Fitting a nanobody to a Cohaesibacter protein

A methionine, the second of an adjacent pair, sits on a strand running through this binding site, with aromatic and charged side chains around it. The target is a Tat pathway signal sequence domain protein from Cohaesibacter, possibly just one domain of it, and the binder is a nanobody of 116 residues.

Target sequence: MRTLIFSTVVSCLTLIQPALAQQGGSLDLELNNSVQHDGVCRLSFMVRNGLTVPVKDVGLEVVLLNKDGLAQDFMMLRTGELIKGKRRVRQFDLPDVSCGDIGEILINDVADCQGEGLSPANCLAVLSASSRTSIKLGL

Starting nanobody: QVQLVESGGGLVQPRGSLRLSCAASGFNIRFYPVSWYRQAPGKEREMVSTIRPSRGSTNYSDSVKGRFTISRDNAKNTVYLHMNSLKPEDTAVYYCNAWDNEENPWGQGTQVTVSS

This is the structural model for those sequences.
Amino acid sequence: MRTLIFSTVVSCLTLIQPALAQQGGSLDLELNNSVQHDGVCRLSFMVRNGLTVPVKDVGLEVVLLNKDGLAQDFMMLRTGELIKGKRRVRQFDLPDVSCGDIGEILINDVADCQGEGLSPANCLAVLSASSRTSIKLGL
Amino acid sequence: QVQLVESGGGLVQPRGSLRLSCAASGFNIRFYPVSWYRQAPGKEREMVSTIRPSRGSTNYSDSVKGRFTISRDNAKNTVYLHMNSLKPEDTAVYYCNAWDNEENPWGQGTQVTVSS
Repeated sequence: MRTLIFSTVVSCLTLIQPALAQQGGSLDLELNNSVQHDGVCRLSFMVRNGLTVPVKDVGLEVVLLNKDGLAQDFMMLRTGELIKGKRRVRQFDLPDVSCGDIGEILINDVADCQGEGLSPANCLAVLSASSRTSIKLGL
Repeated sequence: QVQLVESGGGLVQPRGSLRLSCAASGFNIRFYPVSWYRQAPGKEREMVSTIRPSRGSTNYSDSVKGRFTISRDNAKNTVYLHMNSLKPEDTAVYYCNAWDNEENPWGQGTQVTVSS
């Protein structure tokens, strides 16, 4: 007496969650140039949106450290709008500052990060910082 | 909305004193350098004084050094210009400007008149 047991495979239709909330790539920040003009230090940052979504704005709290590594000023760097894949130069004028007195610009915090699926925490996680100048840009 | 509003201007006699205020709204003034400028009739706008954020230094034009003092009150989101030993040459509209590197907002100005 042969008993055949047929196992019914119940196909579970799983809803594939949209991948629209997932982030790939990086936000790249490069201190590209520094130029002294009288009492103003002009910093040029190259910013690139390597993410899969547009960025409406990123607010970075930064600290200017002197050549001895001592904190001097806090300031806010804002990227403005960064469409997907776009590079942009943002210039920041620092009145009453000598570029030669800056040792490092430290990214102290991501104060806000505006865009679909973006938050300060996940933007910080994908932030890349570099410098082409004698001034360091640190995380 | 990002805004600066100057106040404290008026008519004053020579060697008198005034305090100008620059009140900010819509942003935190502690993160930005703030400058006072002035424009006398028929003249170009000129820098008077600058204060850097946090522990930043102060700077003054030669024409006001020793007579004017810039200060910051972050709790009130306000920058001040104390003007002492006023001269007729100080007669101008005084403006404040924040170096936020986006809008770089200006106030509407406040008139200072030093009688001759």

Residues are numbered sequentially along each chain, not by an antibody scheme. The methionine is target Met76, and the nanobody's first binding loop, CDR1, rests against it. CDR2 reaches target Asp73 and the stretch from Pro95 to Val97, while CDR3 lies over target Arg78, Phe92 and Asp93.

Every structure and outcome here comes from computation, and none has been checked in the lab. Each step makes one mutation in the best nanobody so far, which we call the reference.

1. Pro33Leu replaces a CDR1 proline that rests on target Pro95. Is the variant predicted to bind better than the reference, worse, or the same? Far worse, so the proline stays. The variant has no reliable placement on the target, leaving no contacts to inspect. Proline may be supplying both a compact surface and a stiff backbone.

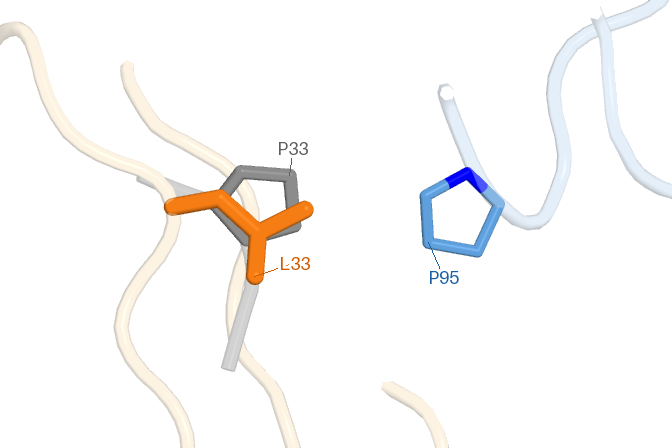
Pro33Leu beside target Pro95, with the old side chain in gray, the new one in orange and the target in blue. The close-ups each come from a single predicted structure, whose polar contacts are dashed; only those that persist from model to model count as bonds in the text.

2. Glu103Arg reverses the charge of a CDR3 residue that has no consistent contact with the target. What is the expected outcome? Probably improved binding, and the variant becomes the reference. Arg103 lies against target Arg78 even though both are positive. Binder Pro33 and Pro53 now reach target Met75, and binder Asn101 moves its hydrogen bond from the backbone of target Asp93 to that of Arg78. The added packing may outweigh the repulsion.

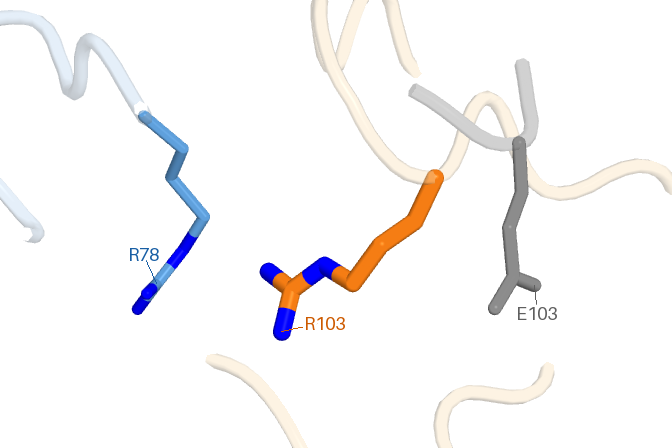
Glu103Arg with target Arg78.

3. Ser54Val alters a CDR2 serine that touches target Asp73, hydrogen-bonds to it through its own backbone, and also bonds to the backbone of target Phe74. Is the predicted effect on affinity positive, negative, or null? Strongly negative, and the serine remains. No dependable binding pose emerges. Valine has no hydroxyl and adds a branch, probably a poor match for this polar spot.

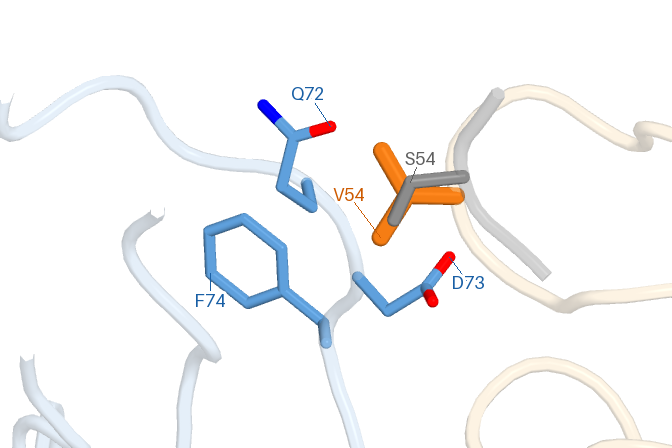
Ser54Val with target Gln72, Asp73 and Phe74.

4. Asn101Glu changes a CDR3 residue that contacts target Arg78 and Phe92 and hydrogen-bonds to the Arg78 backbone. Might we expect tighter or poorer binding? Poorer binding is expected, so asparagine is kept. Glu101 touches target Gln91, Phe92 and Asp93, but the hydrogen bond is gone. That loss, and a negative charge close to target Asp93, are the likely costs.

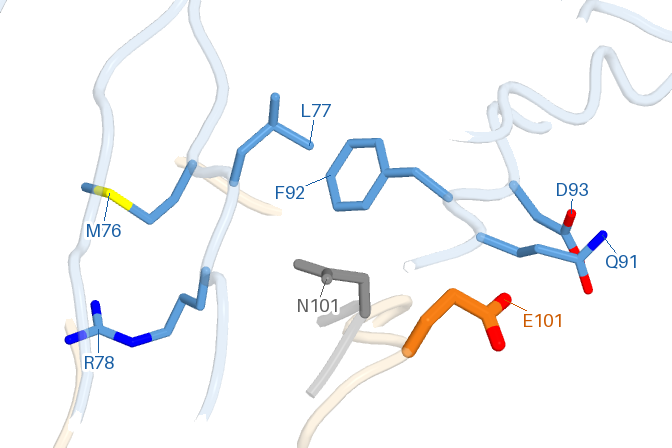
Asn101Glu with target Arg78, Gln91, Phe92 and Asp93.

5. Arg52Ile swaps a CDR2 arginine that forms a salt bridge with target Asp73 and lies against Asp96 and Val97. Should it bind better, worse, or about the same? Much worse, by prediction, and the reference stands. The variant cannot be placed with confidence. A short, uncharged side chain presumably offers little between two target aspartates.

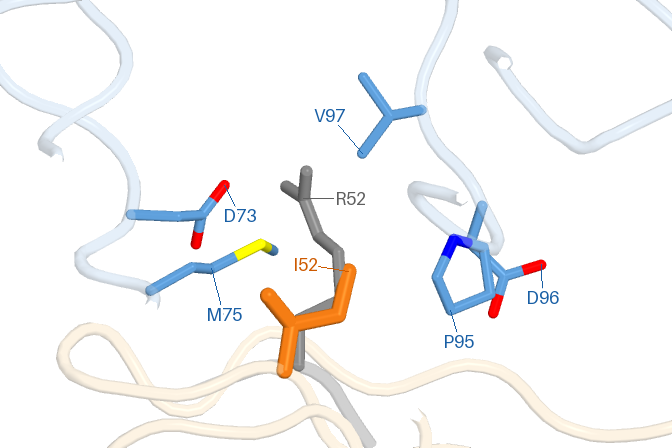
Arg52Ile with target Asp73, Asp96 and Val97.

6. Phe31Tyr adds a hydroxyl to a CDR1 ring that contacts target Glu61, Phe74, Met75 and Met76, while its backbone hydrogen-bonds to that of Met76. What should we expect? Probably stronger binding, making this the new reference. Tyr31 gives up target Phe74, keeps the other contacts and gains a hydrogen bond to Glu61. The benefit plausibly comes from giving that carboxylate a donor while preserving the ring against the methionines.

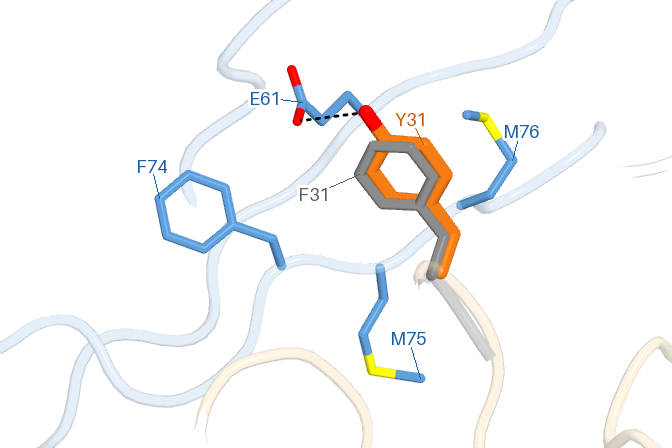
Phe31Tyr with target Glu61, Phe74, Met75 and Met76.

7. Arg52His returns to the arginine that pairs with target Asp73, touches Asp96 and Val97, and bonds to the Asp96 backbone. Is the computed effect on affinity positive, negative, or null? Negative by a wide margin, so arginine stays. His52 touches target Pro95 and hydrogen-bonds to Asp96, but seems too short to reach Asp73. Binder Tyr31 also loses its backbone bond to target Met76.

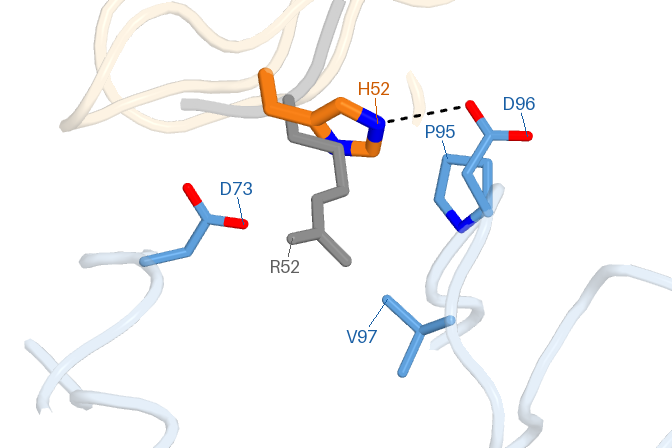
Arg52His with target Asp73, Pro95, Asp96 and Val97.

8. Tyr31Leu puts an aliphatic side chain where tyrosine bonds to target Glu61 and covers Met75 and Met76. Might binding be expected to change? Yes, it should be far poorer, and tyrosine is retained. The model finds no trustworthy pose. Leucine could suit methionines in principle, but it lacks the flat ring and hydroxyl, which suggests that hydrophobicity alone is insufficient.

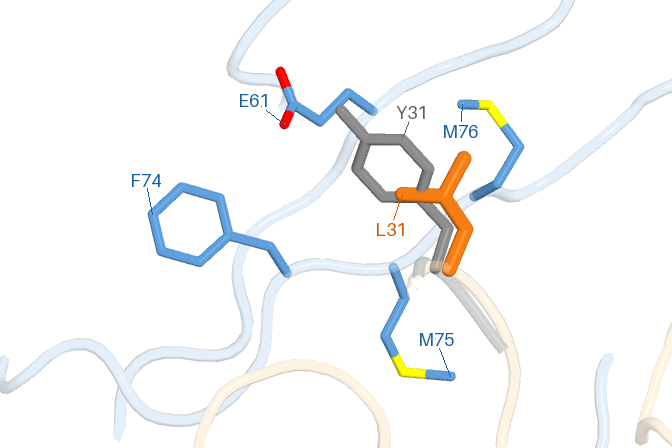
Tyr31Leu laid onto the earlier design's pose, with target Glu61, Phe74, Met75 and Met76.

9. Pro53Val replaces a CDR2 proline that sits against target Asp73 and Met75. Is predicted binding better, worse, or the same? Far worse, so the mutation is dropped. Val53 touches target Phe74 instead, and neighboring binder Ser54 trades its bond to the Phe74 backbone for bonds to target Gln72 and Asp73. Proline probably holds a loop shape whose loss the new bonds cannot offset.

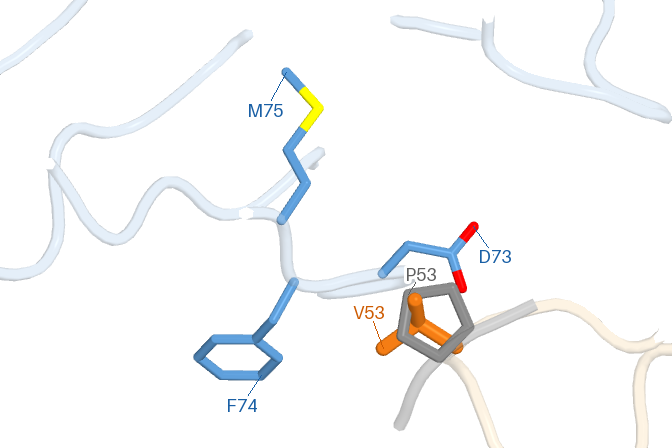
Pro53Val with target Asp73, Phe74 and Met75.

10. Arg52Lys puts a different positive side chain at the position spanning target Asp73, Asp96 and Val97. What is the expected result? Probably greatly diminished binding, leaving the reference unchanged. Lys52 keeps the salt bridge and the bond to the target Asp96 backbone, but no longer packs against Asp96 or Val97. Binder Tyr31 also lets go of target Met75, and binder Pro53 of target Asp73. Arginine's reach and broad tip seem to matter alongside its charge.

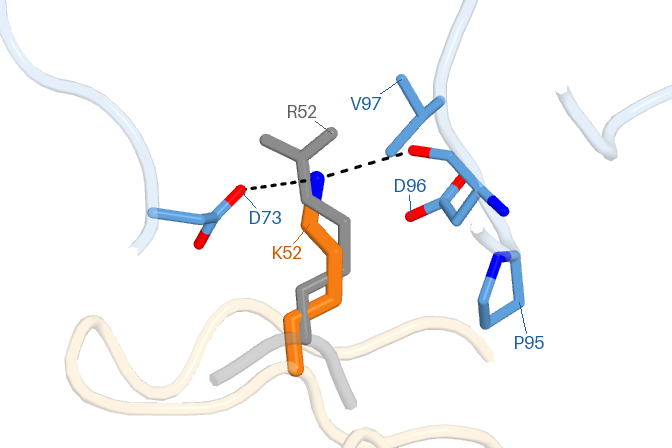
Arg52Lys with target Asp73, Pro95, Asp96 and Val97.

11. Asn101Gly removes a CDR3 side chain that, in the current reference, leans on target Phe92. Is the modelled effect on affinity positive, negative, or null? Sharply negative, and asparagine stays. With no convincing pose, the reason is uncertain, but glycine may both leave a gap and make the loop too flexible.

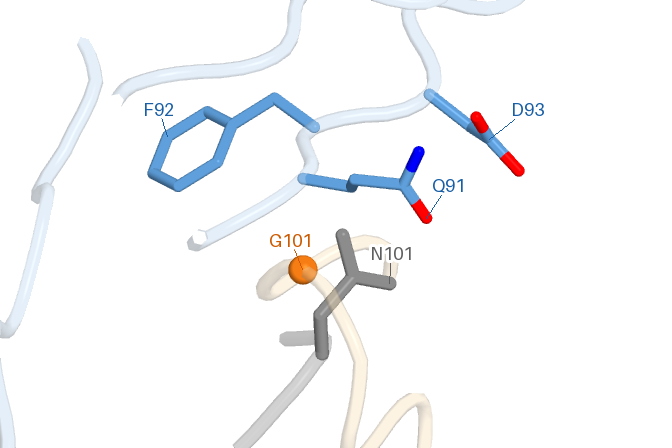
Asn101Gly with target Gln91, Phe92 and Asp93.

12. Pro53Arg brings a long, positive side chain to the proline's place beside target Asp73 and Met75. Might this variant bind more tightly or more weakly? Much weaker binding is expected, so proline remains. Despite the nearby target aspartate, no reliable arrangement appears. As with valine, losing proline's compact ring and backbone constraint may be responsible.

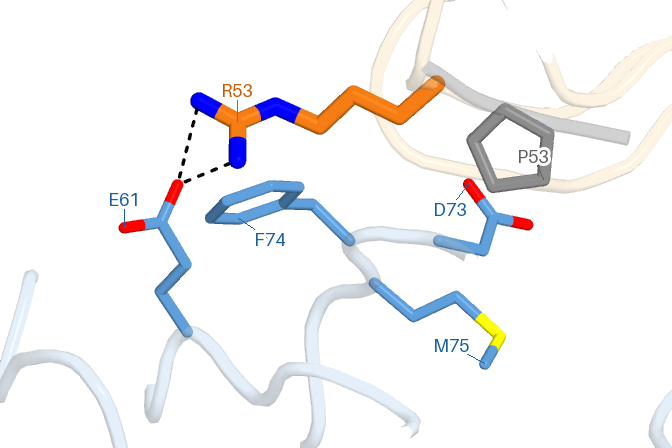
Pro53Arg with target Glu61, Asp73, Phe74 and Met75.

13. Arg30Pro changes a CDR1 residue that only grazes target Phe74. Does it bind better than the reference, worse, or the same? The prediction is far worse, and arginine is kept. Pro30 brushes the same residue just as lightly, so the contacts do not explain the result. Proline might strain the backbone next to binder Tyr31.

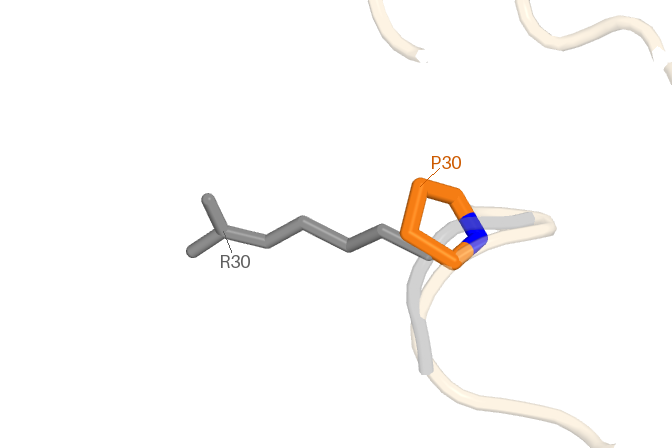
Arg30Pro, with no target residue close enough to be drawn.

14. Trp99Tyr exchanges one aromatic for another where CDR3 covers target Asp93 and Pro95. What outcome is expected? Probably much weaker binding, so tryptophan stays. The variant's position on the target is uncertain. Tyrosine's single ring may cover too little of the surface that tryptophan spans.

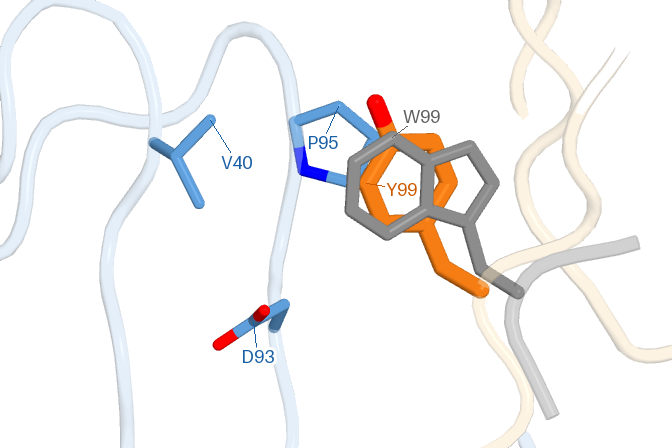
Trp99Tyr with target Val40, Asp93 and Pro95.

15. Trp99Lys places a flexible, positive side chain at that same contact with target Asp93 and Pro95. Is the predicted effect on affinity positive, negative, or null? Heavily negative, and the reference holds. The nanobody shifts, and the Lys99 backbone bonds to that of target Met76, a bond binder Tyr31 loses. Binder Pro33 leaves target Pro95, although binder Glu102 gains a salt bridge to target Arg90. Tryptophan's broad ring apparently helps seat the whole interface.

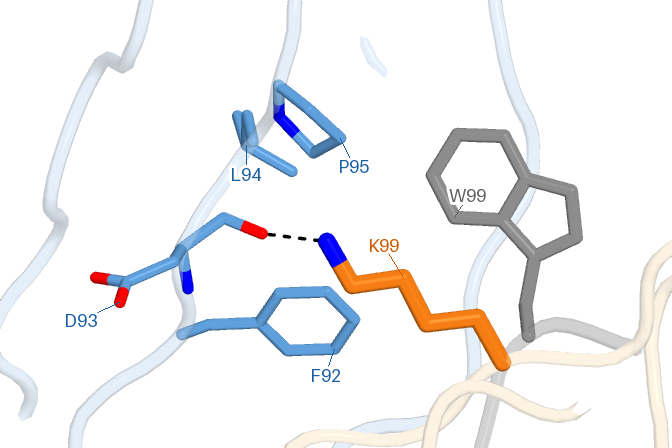
Trp99Lys, with the old binder laid onto the new pose beside target Phe92, Asp93, Leu94 and Pro95.

16. Tyr31Gly removes the side chain that meets target Glu61, Met75 and Met76. Might we expect a difference in binding? Yes, far poorer binding is predicted, so tyrosine remains. Gly31 keeps the backbone bond to target Met76, but the ring's packing and the bond to Glu61 vanish. Backbone pairing alone seems unable to do this position's work.

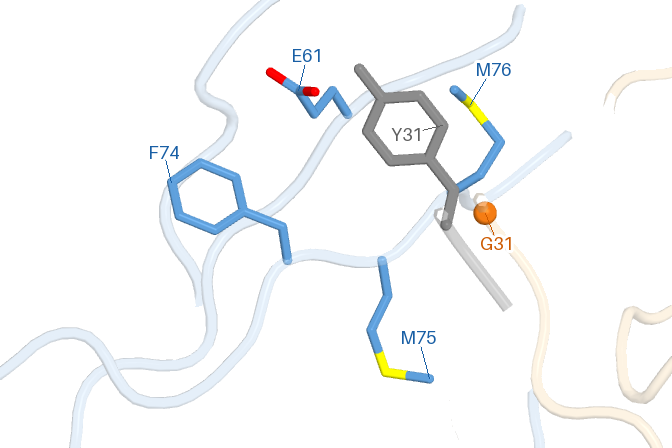
Tyr31Gly with target Glu61, Phe74, Met75 and Met76.

17. Glu102Ile puts a hydrophobic side chain in place of a CDR3 glutamate that touches target Gly80. Is computed binding better, worse, or the same? Better, and this becomes the reference. Ile102 nestles against target Arg78, Thr79, Gly80 and Arg90. New hydrogen bonds join binder Tyr32 to target Arg78 and binder Ser54 to target Asp73, which binder Pro53 stops touching. Arginines have long hydrocarbon stems, which may explain why isoleucine suits a positively charged patch.

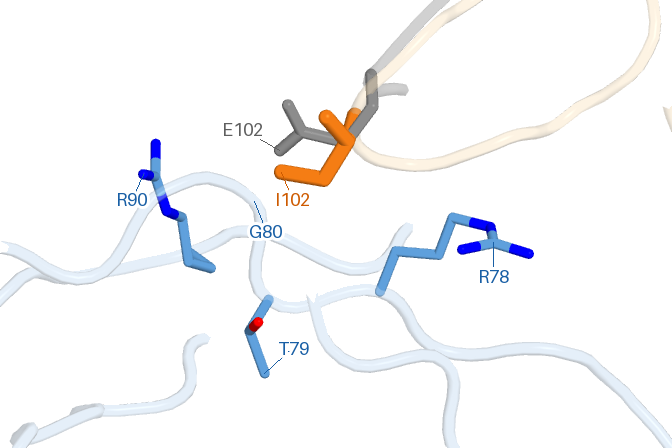
Glu102Ile with target Arg78, Thr79, Gly80 and Arg90.

18. Asn59Asp alters a CDR2 amide that touches and hydrogen-bonds to target Asp96. What is the expected effect? Probably a large drop in binding, so asparagine is retained. Asp59 still touches target Asp96, but the hydrogen bond gives way to two neighboring negative charges, the likely cause. Farther away, binder Tyr32 and Asn101 lose their bonds to target Arg78 and Gln91, respectively.

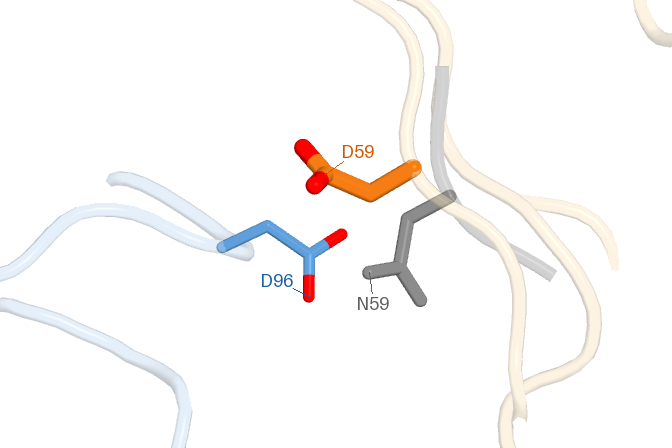
Asn59Asp with target Asp96.

The best design overall is the one from step 17, carrying Phe31Tyr + Glu102Ile + Glu103Arg. It is predicted to bind far better than the starting nanobody, and its interface is modelled with confidence.

Final nanobody: QVQLVESGGGLVQPRGSLRLSCAASGFNIRYYPVSWYRQAPGKEREMVSTIRPSRGSTNYSDSVKGRFTISRDNAKNTVYLHMNSLKPEDTAVYYCNAWDNIRNPWGQGTQVTVSS

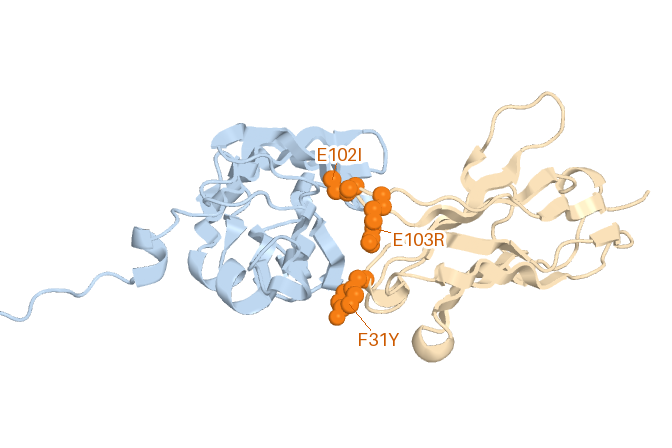
The final complex, with the target in pale blue, the binder in pale orange and the side chains that differ from the start as orange spheres.

So what does this target want from a binder? In CDR1, the predictions favor tyrosine at position 31, with a ring to cover target Met75 and Met76 and a hydroxyl for Glu61. They also favor keeping proline at 33 against target Pro95.

In CDR2, they favor arginine at 52 to span target Asp73, Asp96 and Val97, a role even lysine fills poorly. Proline is preferred at 53, a small polar serine at 54, and a neutral hydrogen-bonding asparagine at 59.

In CDR3, they favor the large ring of tryptophan at 99 and an asparagine at 101. The room for improvement lies around target Arg78, where isoleucine at binder position 102 and arginine at 103 are each predicted to outperform glutamate, apparently because packing counts for more there than opposite charge.

The predictions argue against placing acids beside target Asp93 or Asp96, shrinking the binder's side chains at 31, 52, 99 or 101, replacing its interface prolines, or introducing a proline at 30.